# Tuning a minibinder against a bacterial ATPase domain protein

The starting design was a helical minibinder of 66 residues, set against a bacterial ATPase BadF/BadG/BcrA/BcrD type domain-containing protein. All structures and binding outcomes here were computed, not measured.

Target sequence: MFIGIDLGSRTTNLVAIENGLVKDSVIVNSGRSPVAICEKLLDSRNYQGVAVTGYGRHLVGEVLNAKVISEIKAYALGARTLFPYCRTIVDVGGQDCKVIVLDKNGIMHSFEMNDRCAAGTGRFLEVMAGILDLDISEFGKCSLESKTSIQINSTCTVFAESEVISLINSGKPTEAISRGLHQSIARRIAQMVGRVGLVEPVVFAGGGAKNIGLVTLLEEELSAICSIPSEPQIVGAYGAALAAQKTFSNN

Starting binder sequence: SIEARNVLRSAVRHLERHGVKVENAEDVDGDEEKLLHLIDELIAILREKGVISDEYIDLLEEVRQQ

Predicted starting complex, target first:
Amino acid sequence: MFIGIDLGSRTTNLVAIENGLVKDSVIVNSGRSPVAICEKLLDSRNYQGVAVTGYGRHLVGEVLNAKVISEIKAYALGARTLFPYCRTIVDVGGQDCKVIVLDKNGIMHSFEMNDRCAAGTGRFLEVMAGILDLDISEFGKCSLESKTSIQINSTCTVFAESEVISLINSGKPTEAISRGLHQSIARRIAQMVGRVGLVEPVVFAGGGAKNIGLVTLLEEELSAICSIPSEPQIVGAYGAALAAQKTFSNN
Amino acid sequence: SIEARNVLRSAVRHLERHGVKVENAEDVDGDEEKLLHLIDELIAILREKGVISDEYIDLLEEVRQQ
């Protein structure tokens, strides 16, 4: 049993594998302490090795004597193992977005990450869904019910909230506002992909991949079909678990 | 190696998008000595600027050892 942990700013994801196969997966809210959450997640488990990635990985690696792997490498390994021909990985997480391009042999060719304040993240869409009084699933479906899209000009969450409230008060249809919000994010992600250099096949990972509105509108912006893992939030943790297996199998 | 140059190009692009000018960016196409100097320059800049830098620093440290 080998364990990978992806320490996100909003959620912490654990994957346990045996012989490359996922045996268990857990997603919990992060806490104030990455060491404490890892200790809690590991407490009831028997394992031959653990690897960590994400925020706080170096502290956890030091304190728990865990293997440390960068997020970029963890996602590349996880996505390429799930989709052996994957050339581009788009990961839309709660607080960040990353794009990774691999060559035909799975070697990293180019990558980019946004900073935390960029509106290319799942948190932005969650906040906007709340303003429209929709859960995130309703918000995503709602964006596809409109043939028209209202352009959202604001690039930060605070100003976008004010812009959305103004549109609501002027009587604009919820579905058109929703489509505009999703399209705004999809275009930002597509700009990142364009700077890195899109190569198909594309894998779309992270919590954003659960949002059918974002998936559909991103595919339109990219002019490409995205493959989505059955559990898109665990790709980084799965990659970390694979790295732990590679490191600790000969113990 | 090809991977090392790819990491360097990605890091230079990241810094330039955040308004940081990399004076020796063309050394990415240079010999091994130039690559190692560019790696050290980029690590120093990334530690000072603090822009999503841990990921780039980790990758740069890894390829420097190759």
């Amino acid at each position: 049993m080998f364990i990978g942990i992806d320490l996100g700013s909003r959620t912490t994801n654990l994957v346990a594998i045996e012989n490359g196969l996922v045996k268990d997966s857990v997603i919990v809210n992060s806490g104030r302490s990455p060491v404490a959450i890892c200790e809690k997640l590991l407490d009831s488990r028997n394992y031959q090795g653990v690897a960590v990635t994400g925020y706080g990985r170096h502290l956890v690696g030091e304190v728990l004597n865990a293997k440390v792997i960068s997020e970029i490498k963890a996602y590349a390994l996880g996505a390429r193992t799930l989709f052996p021909y994957c050339r581009t990985i788009v990961d839309v997480g709660g607080q960040d977005c990353k794009v990774i391009v691999l060559d035909k042999n799975g070697i990293m060719h180019s990558f980019e990450m946004n900073d935390r304040c960029a509106a290319g993240t799942g948190r932005f869409l969650e906040v906007m869904a709340g303003i429209l009084d929709l859960d995130i699933s309703e918000f995503g479906k709602c964006s596809l019910e409109s043939k028209t899209s209202i352009q959202i000009n604001s690039t930060c969450t605070v100003f976008a909230e004010s812009e959305v409230i103004s549109l609501i008060n002027s009587g604009k249809p919820t579905e058109a506002i929703s489509r505009g919000l999703h399209q705004s994010i999809a275009r930002r992600i597509a700009q990142m992909v364009g700077r890195v250099g899109l190569v198909e096949p594309v894998v779309f990972a992270g919590g954003g991949a659960k949002n059918i509105g974002l998936v559909t509108l991103l595919e339109e912006e990219l002019s490409a079909i995205c493959s989505i893992p059955s559990e898109p939030q665990i790709v980084g943790a799965y990659g970390a678990a694979l790295a732990a297996q590679k490191t600790f199998s000969n113990n | 190696s090809i991977e090392a140059r790819n990491v360097l190009r990605s890091a230079v692009r990241h810094l330039e998008r955040h308004g940081v000018k990399v004076e020796n960016a063309e050394d990415v196409d240079g010999d091994e000595e130039k690559l190692l100097h560019l790696i050290d320059e980029l690590i120093a800049i990334l530690r000072e600027k603090g822009v999503i830098s841990d990921e780039y620093i980790d990758l740069l440290e890894e390829v420097r050892q190759q």

Two binder helices made most of the contact. On helix 1, Glu3 formed a salt bridge with target Lys73, Asn6 and Ser10 hydrogen-bonded to the target backbone at Met108 and Phe111 respectively, and Arg13 and Arg17 paired with target Glu112.

On the binder's helix 3, Tyr56 and Leu59 rested against target Phe111. Around them, binder Glu55 and Asp58 paired with target Arg57, and binder Glu62 with target Lys73. Each candidate below was compared with the baseline, meaning the best design up to that point.

1. Mutating binder glutamate 55 to aspartate improved predicted binding. The shorter helix 3 side chain gave up a hydrogen bond to target Ser70 but kept the salt bridge to Arg57 and the bonds to the target backbone at Glu71 and Ile72. Binder Tyr56 gained a hydrogen bond to the backbone of target Met113, perhaps because the helix sat more comfortably. The mutation was carried forward.

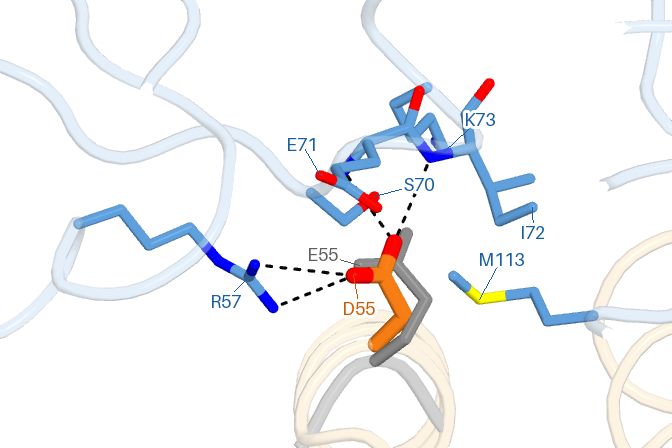
Glutamate 55 (gray) to aspartate (orange), with target residues including Arg57, Ser70, Glu71 and Ile72 in blue. In every panel, a dashed line is a polar contact in that particular model; some don't hold up in repeat predictions, and the text doesn't count them.

2. The isoleucine 52 to leucine candidate outperformed the baseline in predicted binding. In this binder loop, isoleucine had no lasting target contact and leucine only grazed target Arg116. Elsewhere, binder His14 replaced Ser10 and Arg13 in bonding to the backbone of target Phe111. These shifts did not clearly explain the gain, but Leu52 joined the baseline.

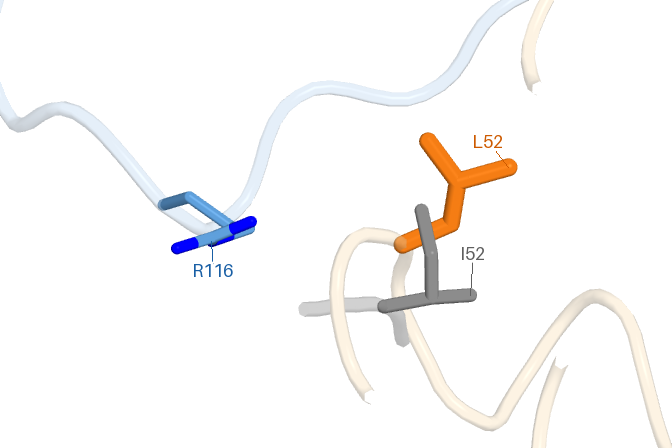
Isoleucine 52 to leucine, beside target Arg116.

3. Once binder leucine 59 was mutated to alanine, binding was expected to fall sharply. From helix 3, the leucine had nestled against target Ile72, Met108 and Phe111, whereas the candidate could not be placed reliably on the target. A lone methyl group was probably too small to cover this hydrophobic patch, and leucine stayed.

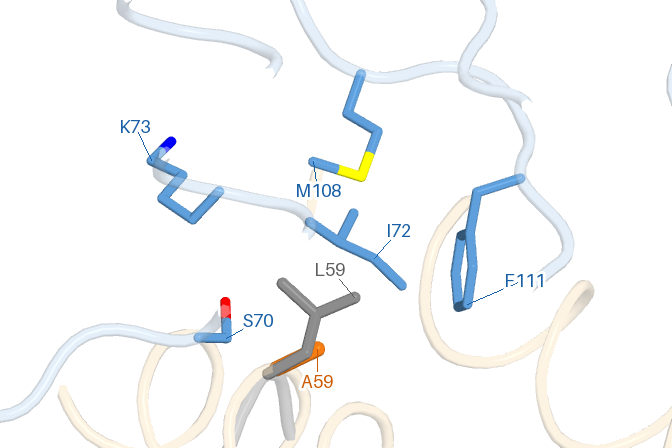
Leucine 59 to alanine, overlaid on the baseline pose near target Ile72, Met108 and Phe111.

4. In the modelled complex, the asparagine 6 to glutamine candidate bound far less favorably than the baseline. The helix 1 asparagine had hydrogen-bonded to the backbone of target Met108 and leaned on His109. Glutamine yielded no trustworthy arrangement and was dropped. It carries the same amide one carbon farther out, which suggested that reach mattered here.

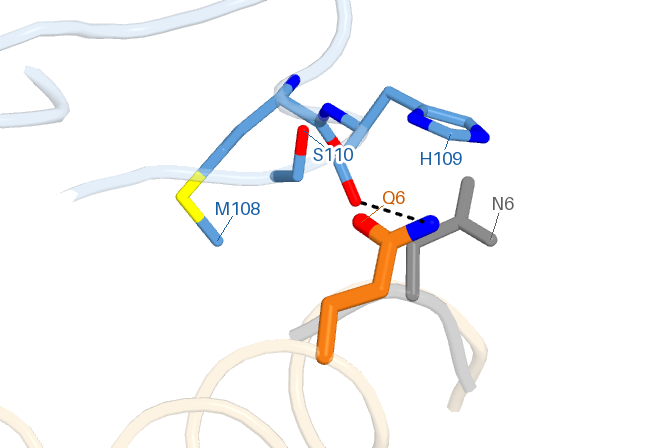
Asparagine 6 to glutamine, with target Met108, His109 and Ser110.

5. Mutating aspartate 55 back to glutamate in the binder was expected to lower affinity greatly. Both acids made the same contacts, including the salt bridge with target Arg57, so no missing partner at this position explained the drop. As in the first candidate, the shorter acid seemed to fit the site more easily, and it was retained.

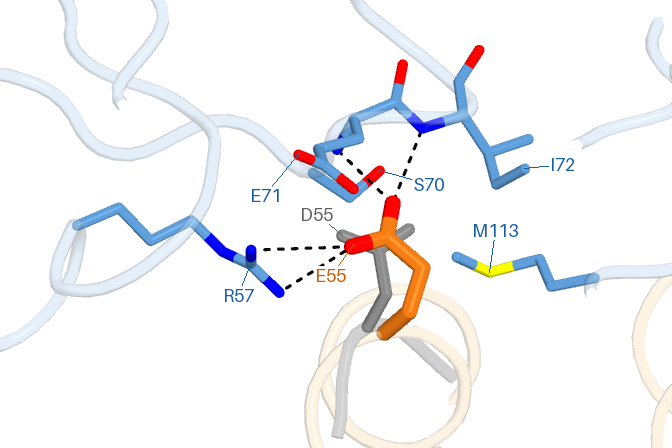
Aspartate 55 to glutamate, with target Arg57, Ser70, Glu71, Ile72 and Met113.

6. Changing binder glycine 30 to valine reduced predicted binding, so glycine remained. Neither residue made a steady target contact from this loop, although binder His14 lost its hold on target Phe111. Glycine allows backbone angles that branched valine resists, so the cost may have come through the binder's own shape.

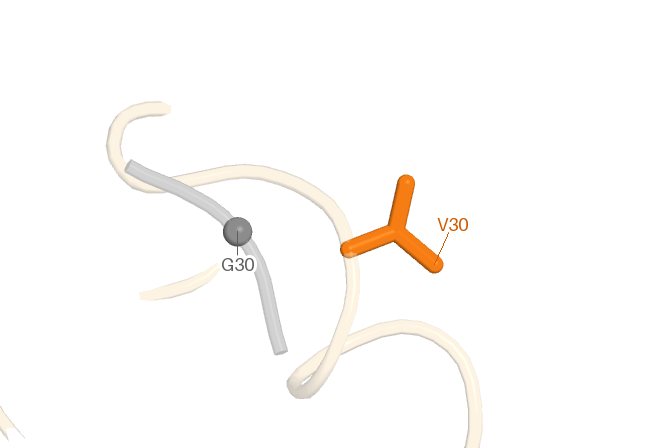
Glycine 30 to valine, with no target residue near enough to be drawn.

7. The valine 7 to isoleucine candidate underperformed the baseline in predicted binding and was set aside. On helix 1, valine had just brushed target Met108 and Phe111. Isoleucine pressed more fully against Phe111, but binder His14 lost that residue and binder Asp58 lost target Ser70. The extra bulk may have disturbed the surrounding fit.

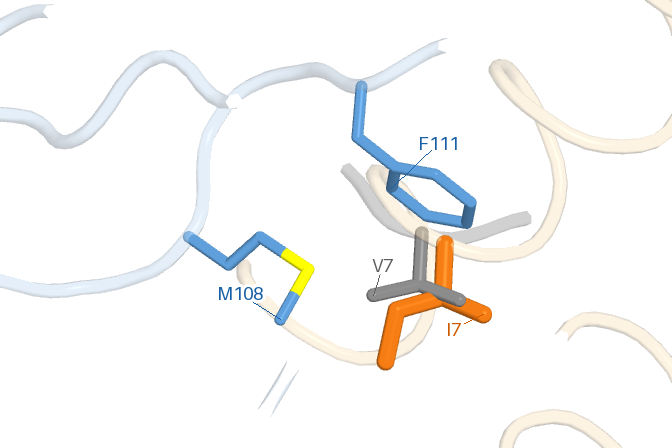
Valine 7 to isoleucine, beside target Met108 and Phe111.

8. With binder tyrosine 56 mutated to leucine, binding was expected to stay about level. The helix 3 ring had covered target Phe111 and Met113, while leucine reached only Phe111. Binder Ser10 and Arg13 took over from His14 along the target backbone, and binder Glu3 added a bond there, possibly offsetting the loss. The baseline kept tyrosine.

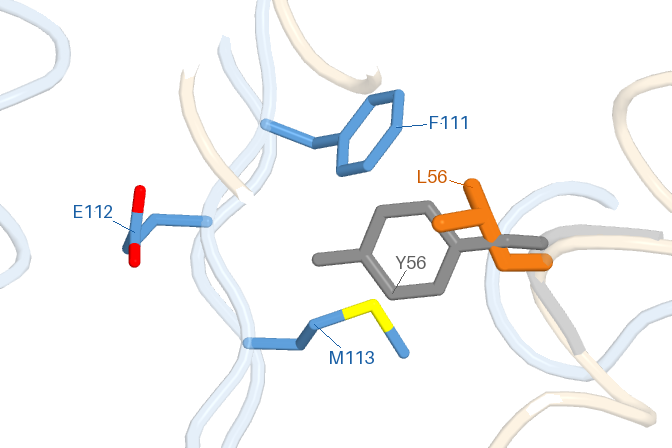
Tyrosine 56 to leucine, with target Phe111, Glu112 and Met113.

9. As modelled, the serine 53 to asparagine candidate bound less favorably and was not kept. The small loop serine had tucked against target Met113, whereas asparagine found no stable partner. That lost contact may have contributed, though the binder's helix 1 also rearranged its bonds around target Phe111.

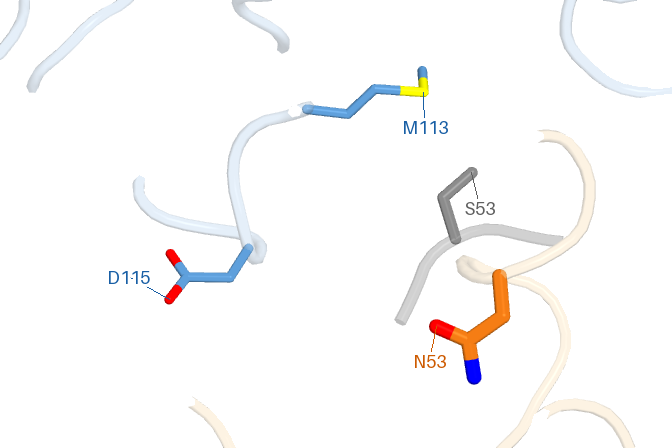
Serine 53 to asparagine, near target Met113 and Asp115.

10. Mutating glutamate 62 to glutamine in the binder was expected to weaken affinity substantially. The helix 3 glutamate had hydrogen-bonded to both the backbone and side chain of target Ser70 while lying against Lys73. Glutamine kept only the Lys73 contact. A charged carboxylate probably accepted those bonds better and suited the nearby lysine, so glutamate stayed.

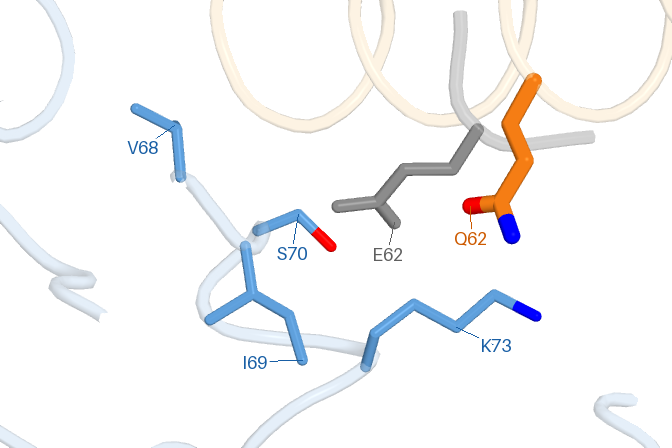
Glutamate 62 to glutamine, with target Val68, Ile69, Ser70 and Lys73.

11. Changing binder histidine 14 to serine improved predicted binding. The helix 1 histidine had touched target Phe111 and Glu112 and bonded to the Phe111 backbone, while serine merely skimmed Glu112. Binder Glu3 and Ser10 gained bonds to the target backbone at Met108 and Phe111, although binder Arg17 lost its salt bridge to Glu112. Removing bulk may have let the helix settle along the target strand. Ser14 entered the baseline.

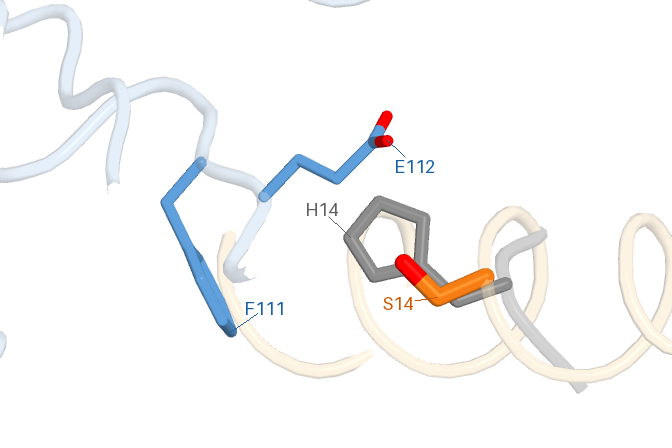
Histidine 14 to serine, beside target Phe111 and Glu112.

12. The glutamate 3 to valine candidate fell far short of the baseline in predicted binding and was discarded. Glutamate had paired with target Lys73, lain against Ile107 and Met108, and bonded to the Met108 backbone. Valine made only glancing contact with Ile107, presumably lacking both reach and charge. A new salt bridge from binder Glu62 to target Lys73 did not compensate.

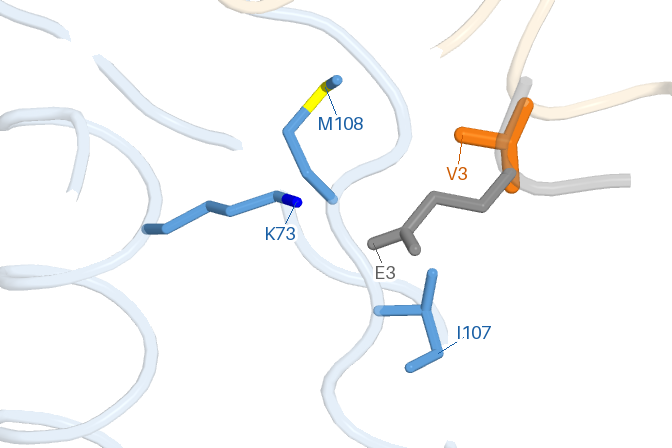
Glutamate 3 to valine, with target Lys73, Ile107 and Met108.

13. Once binder valine 51 was mutated to leucine, binding was expected to decrease. Both loop residues bonded to target Arg116 through their own backbone. The losses lay elsewhere, between binder Glu3 and the target Met108 backbone and between binder Asp58 and target Ser70, suggesting an indirect effect. Valine remained.

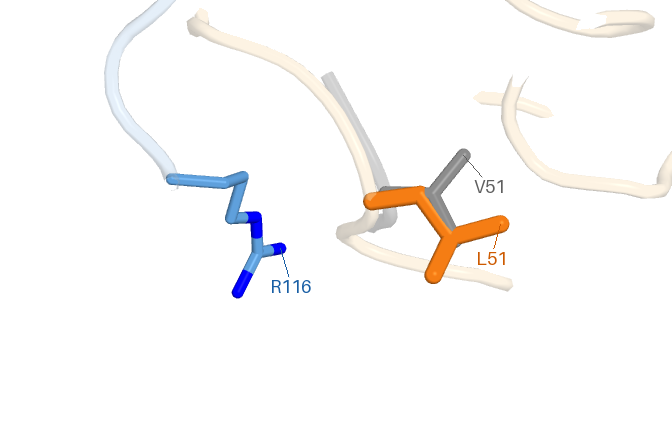
Valine 51 to leucine, beside target Arg116.

14. In the computed complex, the leucine 59 to histidine candidate bound far less favorably and was dropped. Leucine had sat among target Ile72, Met108 and Phe111, but no dependable placement emerged with histidine. Together with the alanine result, this suggested that the patch needed a sizeable nonpolar group, for which a polar ring was a poor substitute.

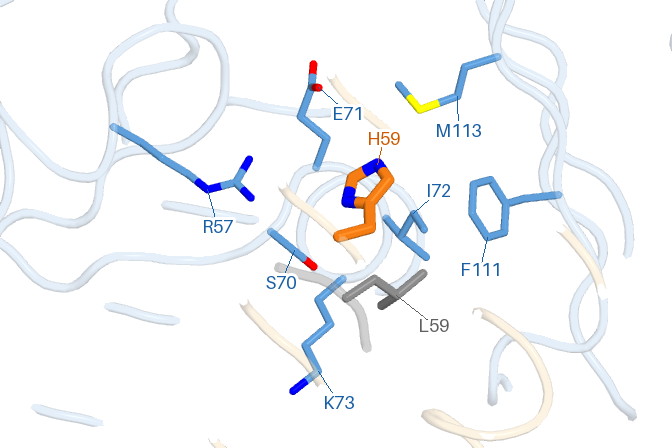
Leucine 59 to histidine, with target residues including Ile72, Lys73 and Phe111.

15. Serine 53 to asparagine, now in the binder carrying Ser14, was expected to leave affinity essentially intact. This time asparagine preserved serine's contact with target Met113. That fitted the idea that the earlier penalty came from losing the contact. With no advantage to the mutation, serine stayed.

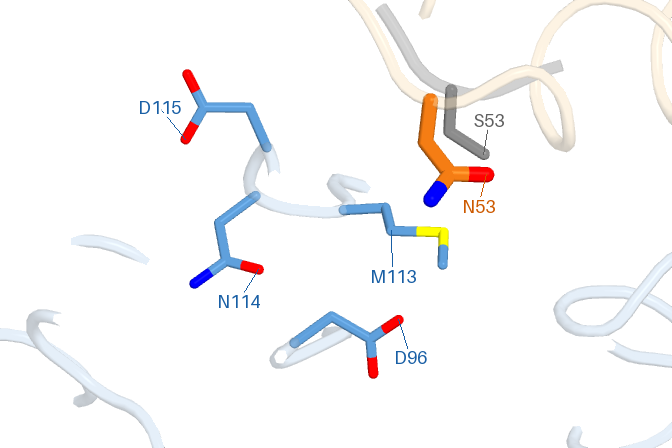
Serine 53 to asparagine, with target Asp96, Met113, Asn114 and Asp115.

16. Mutating binder aspartate 58 to asparagine greatly reduced predicted binding. The helix 3 aspartate had formed a salt bridge with target Arg57 and a hydrogen bond with target His58, while the candidate's position on the target was uncertain. The two side chains are nearly the same size, so lost charge was the likely cause. Aspartate was retained.

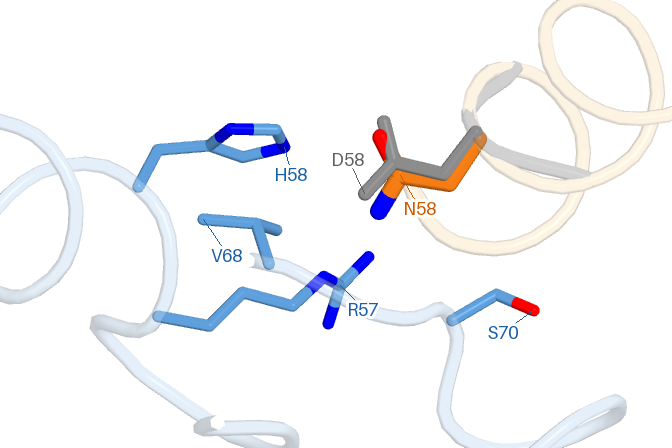
Aspartate 58 to asparagine, overlaid on the baseline pose near target Arg57, His58, Val68 and Ser70.

17. The tyrosine 56 to leucine candidate, this time with binder Ser14 present, trailed the baseline in predicted binding. Leucine again touched only target Phe111, and binder Ser53 and Asp55 both lost target Met113. In this baseline, tyrosine also hydrogen-bonded to the Met113 backbone, which may explain why replacing it cost more than before. Tyrosine stayed.

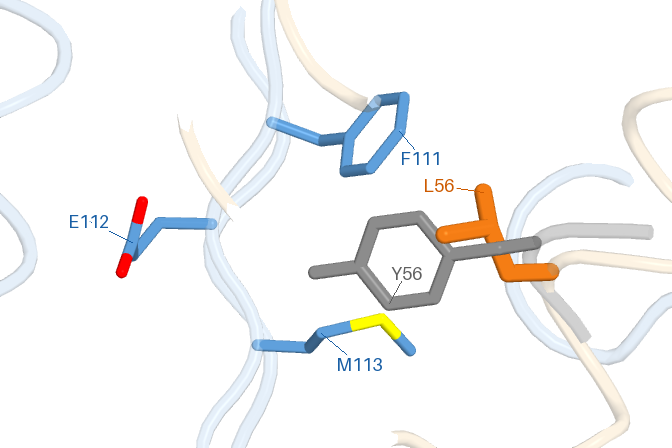
Tyrosine 56 to leucine, near target Phe111, Glu112 and Met113.

18. With binder alanine 11 mutated to serine, binding was expected to remain about level. Alanine had no persistent target contact from helix 1, and serine scarcely reached target Phe111. Contacts gained and lost elsewhere may have balanced out, and the mutation was not adopted.

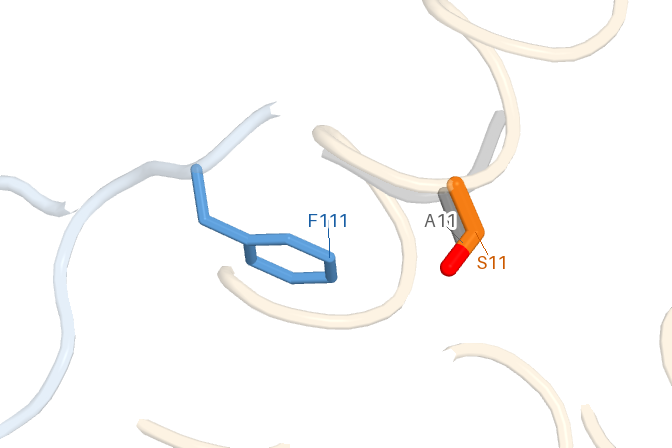
Alanine 11 to serine, beside target Phe111.

The best design overall carried three mutations: glutamate 55 to aspartate, isoleucine 52 to leucine and histidine 14 to serine. It was predicted to bind far better than the starting design, and its interface was modelled with confidence.

Final binder sequence: SIEARNVLRSAVRSLERHGVKVENAEDVDGDEEKLLHLIDELIAILREKGVLSDDYIDLLEEVRQQ

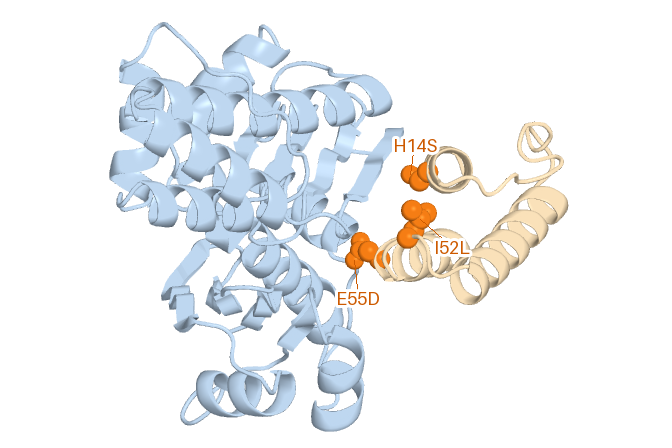
The final complex, with the target in pale blue, the binder in pale orange and the side chains that differ from the start as orange spheres.

For this target, the predictions favored a hydrophobic center bordered by well-placed acids. Binder Leu59 covered target Ile72, Met108 and Phe111, with binder Tyr56 extending the contact to target Met113. Short acids at binder positions 55 and 58 engaged target Arg57, while glutamates at binder positions 3 and 62 reached target Lys73 and Ser70 respectively.

They also favored compact side chains along the binder's helix 1: Asn6 and Ser10 to bond to the target backbone, valine at 7 and serine at 14. In the binder's loops, Gly30, Val51 and Leu52 were preferred despite little side-chain contact, and serine at 53 did at least as well as asparagine.

The changes to avoid, judging by the largest predicted losses, were shrinking binder Leu59 or making it polar, removing the charge at binder positions 3, 58 or 62, and lengthening the side chain at 6 or 55 by even one carbon.